Editing a nanobody against anti-sigma F factor

The target was the anti-sigma F factor of Oceanobacillus iheyensis, a regulator of sporulation. The site was the face of a beta sheet and its neighbouring loops, where acidic side chains lay beside a hydrophobic patch.

Target sequence: MKNEMSLAFASVSENEAFARVAVASFITQLDPTMDELTEIKTVVSEAVTNSIIHGYHNEPHHKVYIECVLQDDEIEITIRDEGVGIKDIDEAREPLYTSKPELERSGMGFTIIENFMDSVEVISAPEKGTSVYMTKQLSKSKTVYN

Starting nanobody: QLQLVESGGGLVQAGGSMRLSCAASGTVYIPRMGWHRQAPGKQRELVAKILATRERYDDSVKGRFTISRDNTKNTVYLQMNSLKVEDTAVYYCAARDAFGGNDDYWGQGTQVTVSS

Here is the predicted structure of the unmutated complex.
């Protein structure tokens, strides 16, 4: 089964809570564990907060965009802003990972995001914004019969 | 301006194989690339897409088609095996710029014709 949704919302801090709840509600159709649900909420919160605070400097007249796609037991989340981009990133020739010193020094919680997601790619350029692409394969518990 | 150039289409017998290629202009990494197709009288439909290294397929082509990419050249491929007459369509490469919002860029299309 495949399903998808898109959100666009203003860059105000109140919308971070809305965004994580909306994504969490959407993914419940895949019956995630409580830990998986909490991890996804944390990841969405970190990425949206990065866009609002670091991308837009708390200016409330911009947009944050989220796309979420569900297919089989996999979740794809894309969070995008059109803000200033990640400092000290010159060119979007390849994806950025948390091992890259610029991301580590950014203080933007990408290590937390990478710990909770199966794949994370960050594309950023000055004055063009930042896009975070994340995937997670949900786990299934084995059923034990007595 | 992102430009996409498809190649590899043509005529093939049912049961045969064909490989399509799509090269994107420029040096900026393009996280989303994929293939759509449009059969005569039908709407354009997704065939396969790749987000970084994650592949997704329409159910009608699962197990027969494989999408892949050459990250060093922003080139995406569609390997089509066990082709059916129903696969006859114009195949379009699509890409979405990391910074361009929801707008897709499209190639010119390449005809694939599967004869019985």
């Amino acid at each position: 089964m495949k399903n998808e949704m898109s959100l666009a919302f203003a860059s105000v801090s109140e919308n971070e809570a809305f965004a994580r709840v909306a994504v969490a509600s959407f993914i419940t159709q895949l019956d995630p564990t409580m830990d998986e649900l909490t991890e996804i909420k944390t990841v969405v919160s970190e990425a949206v907060t990065n866009s609002i605070i670091h991308g837009y400097h708390n200016e409330p007249h911009h947009k944050v965009y989220i796309e979420c796609v569900l297919q089989d037991d996999e979740i794809e989340i894309t969070i995008r802003d059109e803000g200033v981009g990640i400092k000290d990133i010159d060119e979007a020739r390849e994806p950025l990972y948390t091992s890259k010193p610029e991301l580590e020094r950014s203080g933007m919680g990408f290590t937390i995001i990478e710990n909770f997601m199966d794949s994370v790619e960050v594309i950023s350029a000055p004055e063009k914004g930042t896009s975070v692409y994340m995937t997670k394969q949900l786990s299934k518990s084995k059923t034990v019969y007595n | 301006q992102l430009q996409l150039v498809e190649s590899g289409g043509g005529l093939v017998q049912a049961g045969g194989s064909m490989r399509l290629s799509c090269a994107a202009s420029g040096t900026v990494y393009i996280p989303r690339m994929g293939w759509h197709r449009q059969a005569p009288g039908k709407q354009r439909e997704l065939v396969a897409k790749i987000l970084a290294t994650r592949e997704r397929y329409d159910d009608s082509v699962k197990g027969r088609f494989t999408i892949s990419r050459d990250n060093t050249k922003n080139t995406v491929y569609l390997q089509m095996n066990s082709l059916k007459v129903e696969d006859t369509a114009v195949y379009y490469c699509a890409a979405r710029d990391a910074f361009g919002g929801n707008d897709d860029y499209w190639g010119q299309g390449t005809q694939v014709t599967v004869s019985s």

Numbering runs sequentially along each chain and follows no antibody scheme. Every structure and binding outcome here was a prediction, with no experimental measurement behind it. Each step edited the current lead, which at first was the starting nanobody.

Step 1. The edits were L to Y at position 51, R to V at 56, A to M at 98 and N to W at 102. The combination was predicted to reduce affinity. Binder L51 had rested on target E76 and Y133, R56 on target Q71, and A98 on target I123. Larger side chains may have crowded the sheet, but the variant could not be placed reliably enough to tell.

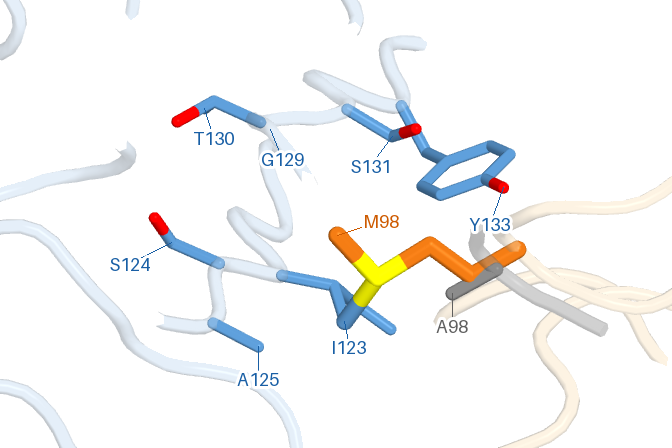
A to M at binder position 98 near target I123, S131 and Y133, with the old side chain gray, the new one orange and target residues blue. Here and below, any dashes link polar atoms that lie close in one sampled model; only those that persist from model to model count as bonds in the text.

Step 2. According to the prediction, E to P at position 55, G to S at 100 and G to D at 101 made the binder worse at holding the target. Of these positions, only G101 had reached the target, grazing its R80. The new binding geometry was uncertain, and the old contacts did not explain the loss.

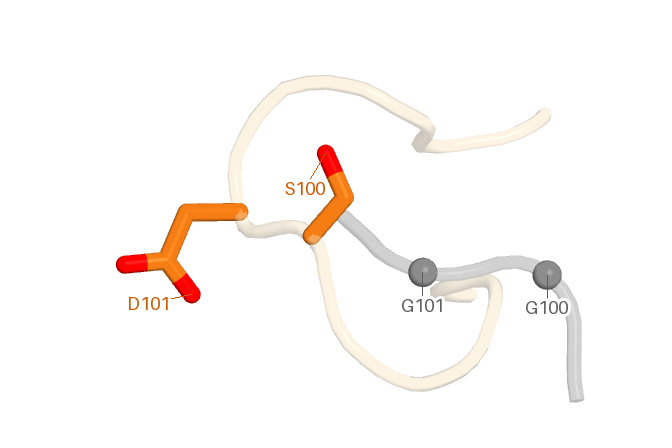
G to S at position 100 and G to D at 101, with the old binder overlaid on the new pose.

Step 3. With P to G at position 31 alone, binding was expected to weaken. This CDR1 proline had sat against target Y133. Glycine removes the ring and loosens the backbone, and either might have mattered in this background, though no dependable complex emerged.

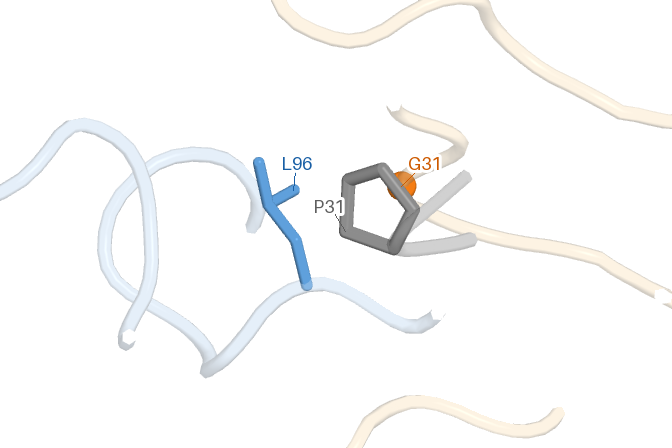
P to G at position 31, overlaid on the new pose, with target L96.

Step 4. Combining T to Y at position 27, P to M at 31, K to H at 49 and G to Q at 101 was computed to lower affinity. Apart from binder P31 on target Y133, these residues had only brushed the target. The variant's placement was unclear, and no single edit could be blamed.

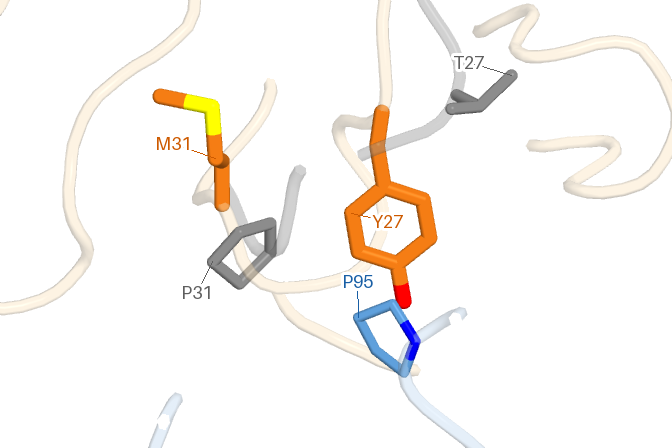
T to Y at position 27 and P to M at 31, overlaid on the new pose, with target P95.

Step 5. The edits Y to N at position 29, R to T at 56, Y to Q at 57 and F to H at 99 gave a poorer predicted hold. Binder Y29 had lain against target E94, P95 and I123, while binder F99 covered target I123 to A125, K128 and G129. Smaller, more polar replacements plausibly sacrificed that packing, although their contacts remained unresolved.

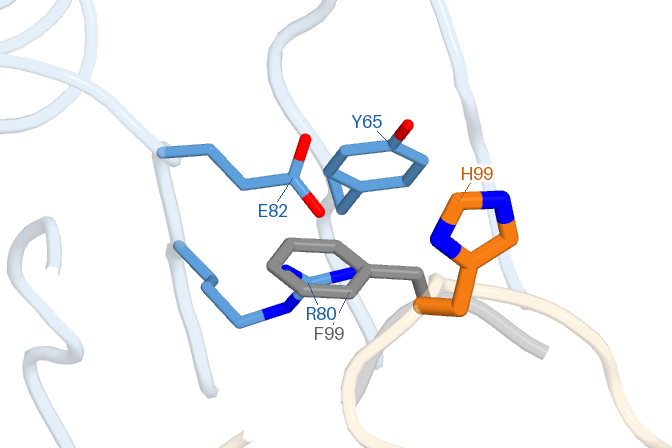
F to H at position 99, overlaid on the new pose, with target Y65, R80 and E82.

Step 6. When V to I at position 28, Y to Q at 29 and P to I at 31 were applied, modelled binding weakened. This stretch of CDR1 had met target A92, P95, I123 and Y133, with its tyrosine also hydrogen bonding to target E121. Losing the aromatic ring may have contributed, but there was no trustworthy structure to check.

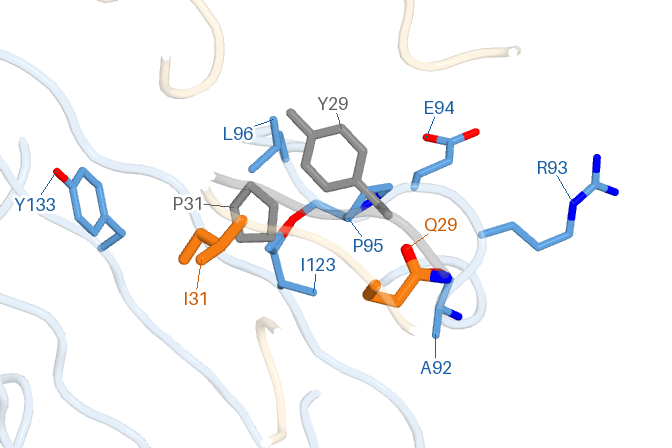
Y to Q at position 29 and P to I at 31, overlaid on the new pose, with target P95, I123 and Y133.

Step 7. By itself, P to A at position 31 was an affinity-reducing change in the prediction, and the binder's placement was doubtful. Alanine keeps a methyl group, but here that apparently could not stand in for the proline ring against target Y133.

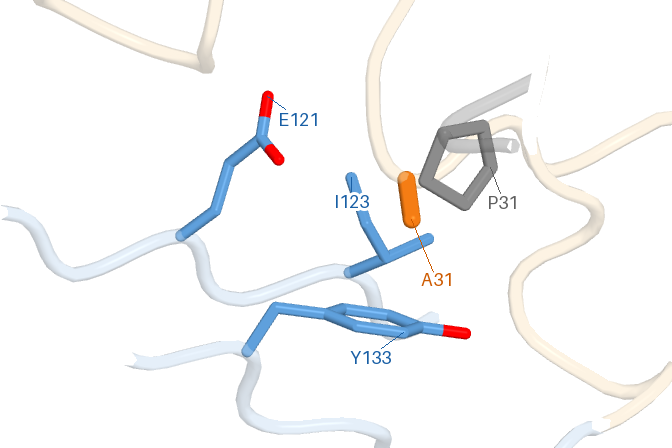
P to A at position 31 beside target E121, I123 and Y133.

Step 8. With P to Y at position 31, R to H at 54, G to Y at 101 and N to Q at 102, the binder was predicted to hold less well. Its R54 had formed a salt bridge with target E74, which a shorter, mostly neutral histidine would struggle to keep. That was only one possible cause, since the new interface was undefined.

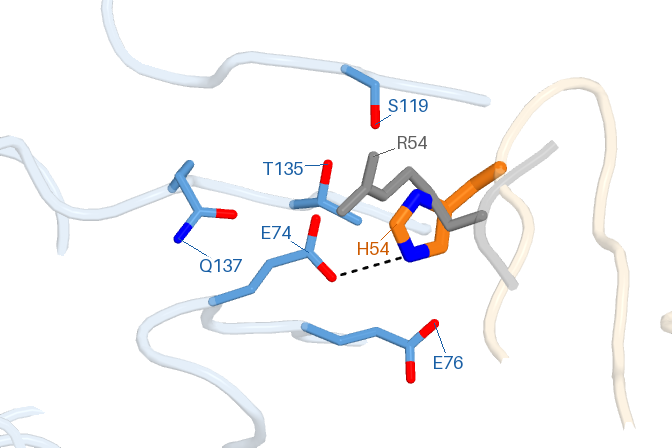
R to H at position 54 near target E74, E76 and T135.

Step 9. Applying P to Y at position 31 alone was expected to weaken binding. Tyrosine could in principle stack on target Y133, the proline's partner, but no convincing arrangement appeared. Extra bulk seemed no more useful here than trimming, and the starting nanobody remained the current lead.

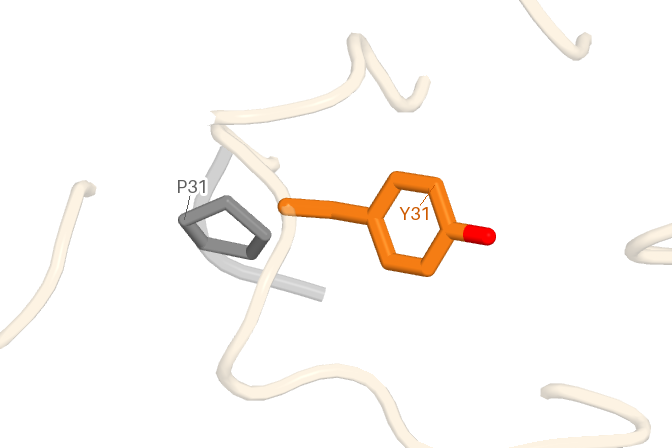
P to Y at position 31, with the old binder overlaid on the new pose.

Step 10. The single edit L to F at position 51 was predicted to enhance affinity greatly. This CDR2 residue kept its contacts with target E76 and Y133 and now reached target T135 too. The broad, flat ring probably covered the sheet more fully than leucine had. This variant became the current lead.

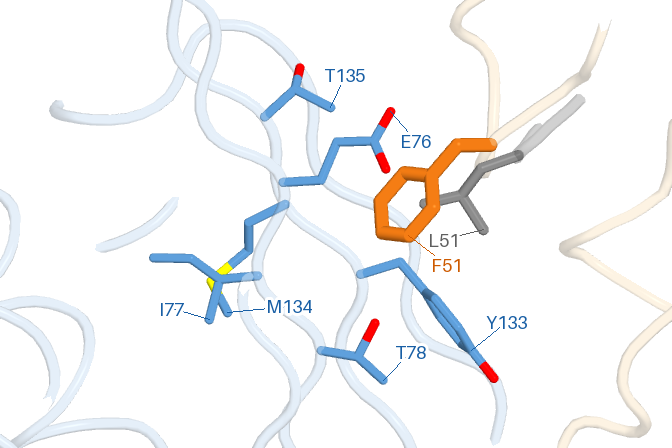
L to F at position 51 with target E76, Y133 and T135.

Step 11. According to the prediction, V to P at position 28, P to G at 31, F to L at 51 and E to I at 55 made the binder far worse at holding the target. The ring that reached target T135 was gone, and relocating a proline may have reshaped CDR1. The complex was too uncertain to separate these effects.

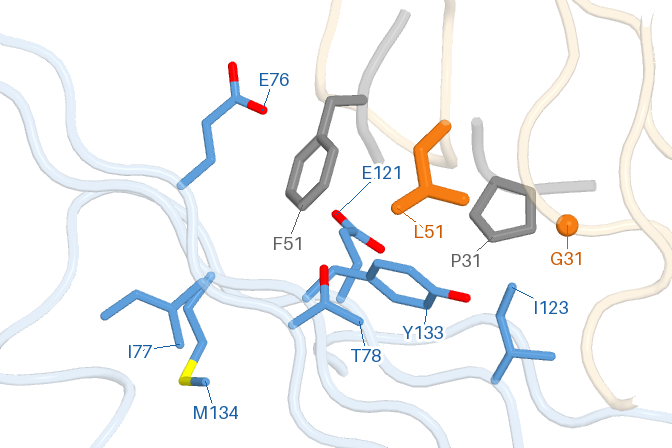
F to L at position 51 and P to G at 31 near target E76, I123 and Y133.

Step 12. When P to A at position 31, F to L at 51, T to D at 53 and G to D at 101 were applied, computed binding weakened. Binder A31 and L51 still met target Y133, but the nanobody shifted. Position 51 lost target T135, and binder R32 lost its salt bridge to target E67. New links from binder A52 and R69 to target E121 apparently did not compensate.

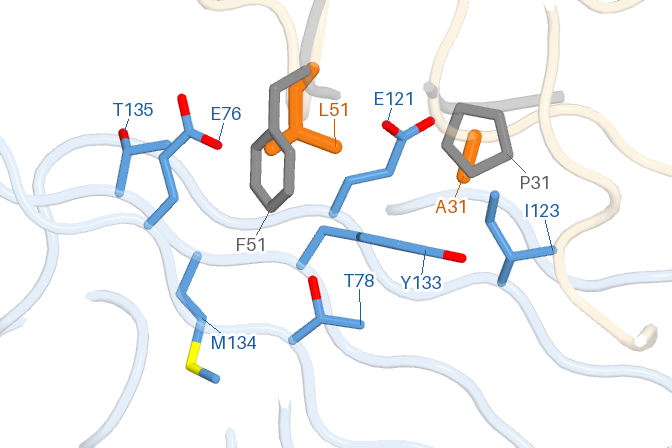
F to L at position 51 and P to A at 31 near target E76, Y133 and T135.

Step 13. Together, P to I at position 31, R to Y at 56, F to I at 99 and N to Y at 102 sharply reduced predicted affinity. In the current lead, R56 formed salt bridges with target D72 and E74, and F99 lay across target I123 to A125 and K128. Losing both the charge and the ring was a likely cause, though the new contacts could not be established.

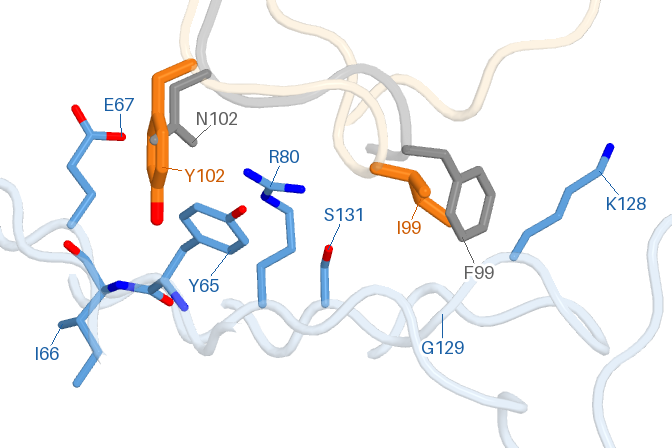
F to I at position 99 and N to Y at 102 near target Y65, R80 and K128.

Step 14. The edits R to Y at position 32, K to V at 49 and R to P at 56 left the binder with a much poorer predicted hold and no reliable placement. All three original residues had made salt bridges: R32 to target E67, K49 to target E76, and R56 to target D72 and E74. Removing so much positive charge probably suited this acidic surface badly.

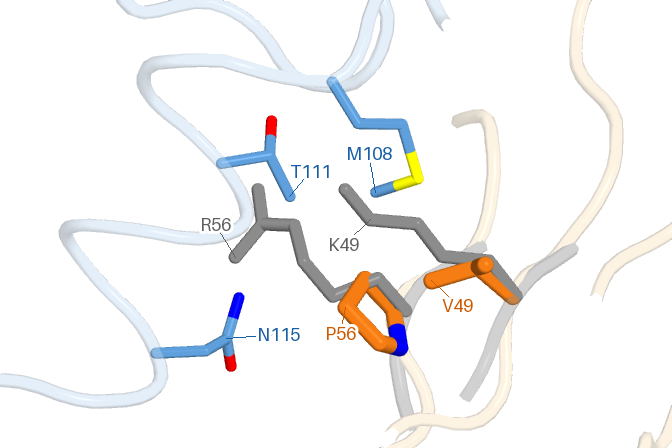
R to P at position 56 and K to V at 49, overlaid on the new pose, with target M108, T111 and N115.

Step 15. With F to L at position 51, T to G at 53, G to S at 100 and N to D at 102, binding was expected to stay about the same. Position 51 again lost target T135, but the nanobody shifted so that its T27 met target R93, its V28 met target E91, and its Y29 made a backbone hydrogen bond with target A92. These gains may have offset the loss. The current lead was kept.

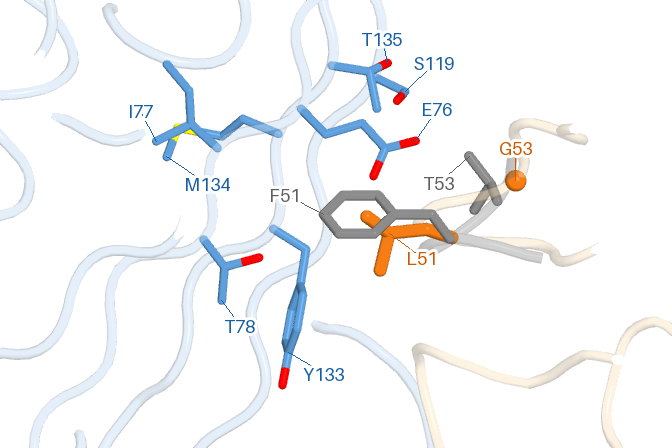
F to L at position 51 and T to G at 53 near target E76, S119 and Y133.

Step 16. The combination of P to G at position 31, G to S at 100 and G to N at 101 was predicted to enhance affinity. Binder N101 lay against target Y65 and hydrogen bonded to target R80, which glycine had only grazed. Binder G31 kept just faint contact with target Y133, while binder A52 gained target S119, V120 and M134. Since G31 alone had hurt earlier, the new amide was a plausible source of the gain, but it was never isolated. All three edits entered the current lead.

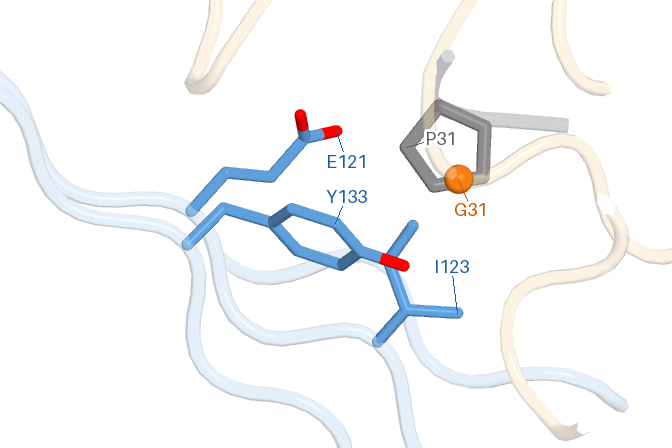
P to G at position 31 beside target E121, I123 and Y133.

Step 17. According to the prediction, R to T at position 32, M to A at 33, T to G at 53 and N to D at 102 made the binder better at holding the target. Position 32 traded its salt bridge with target E67 for packing against target Y133. Position 53 lost a hydrogen bond to target S119, binder A52 lost its recently gained packing, and positions 33 and 102 made no lasting contact. The contacts did not readily explain the improvement. All four edits were carried forward.

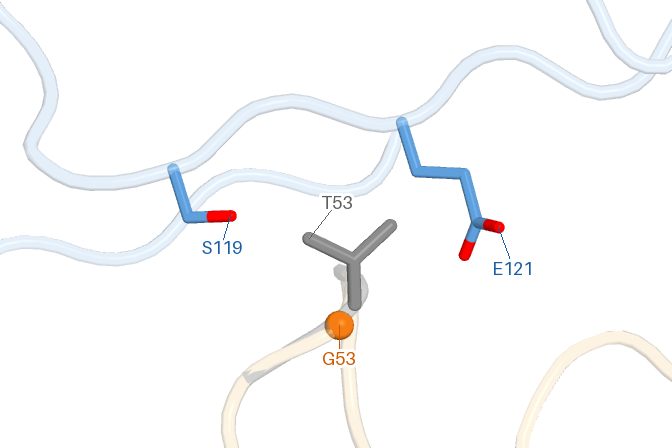
T to G at position 53 near target S119 and E121.

The step 17 design was the best overall, with far better predicted binding than the start. Its new residues were G31, T32, A33, F51, G53, S100, N101 and D102.

Final nanobody: QLQLVESGGGLVQAGGSMRLSCAASGTVYIGTAGWHRQAPGKQRELVAKIFAGRERYDDSVKGRFTISRDNTKNTVYLQMNSLKVEDTAVYYCAARDAFSNDDDYWGQGTQVTVSS

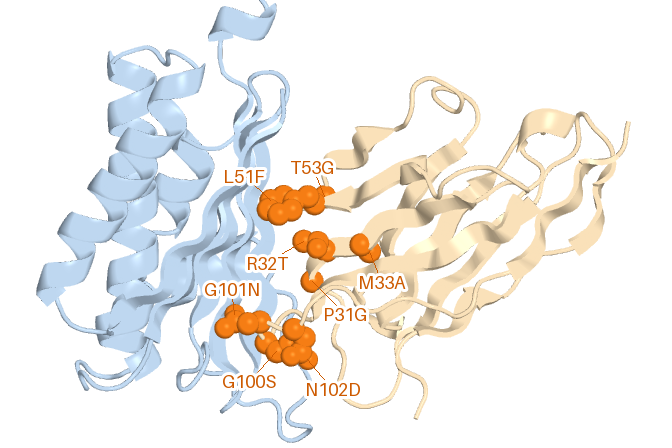
The final complex, with the target pale blue, the binder pale orange and side chains that differ from the start as orange spheres.

For this target, the predictions favored aromatic packing flanked by positive charge. Phenylalanine at binder position 51, over target E76, Y133 and T135, had the clearest support, although leucine kept pace in one shifted complex. The best design also retained Y29 against target P95 and F99 across target I123 to A125. Its basic residues matched the target's acids: K49 with E76, R54 with E74, R56 with D72 and E74, R69 with E121, and R96 with E67. A neutral amide at binder position 101 appeared to suit target Y65 and R80, while position 32 could do without its charge.

The predictions argued against stripping charge from binder positions 49, 54 and 56 or replacing the aromatics at 29 and 99, though that evidence came from grouped edits. They also disfavored changing binder P31 alone in the starting design; glycine there was part of a gain only alongside F51 and the CDR3 edits at 100 and 101.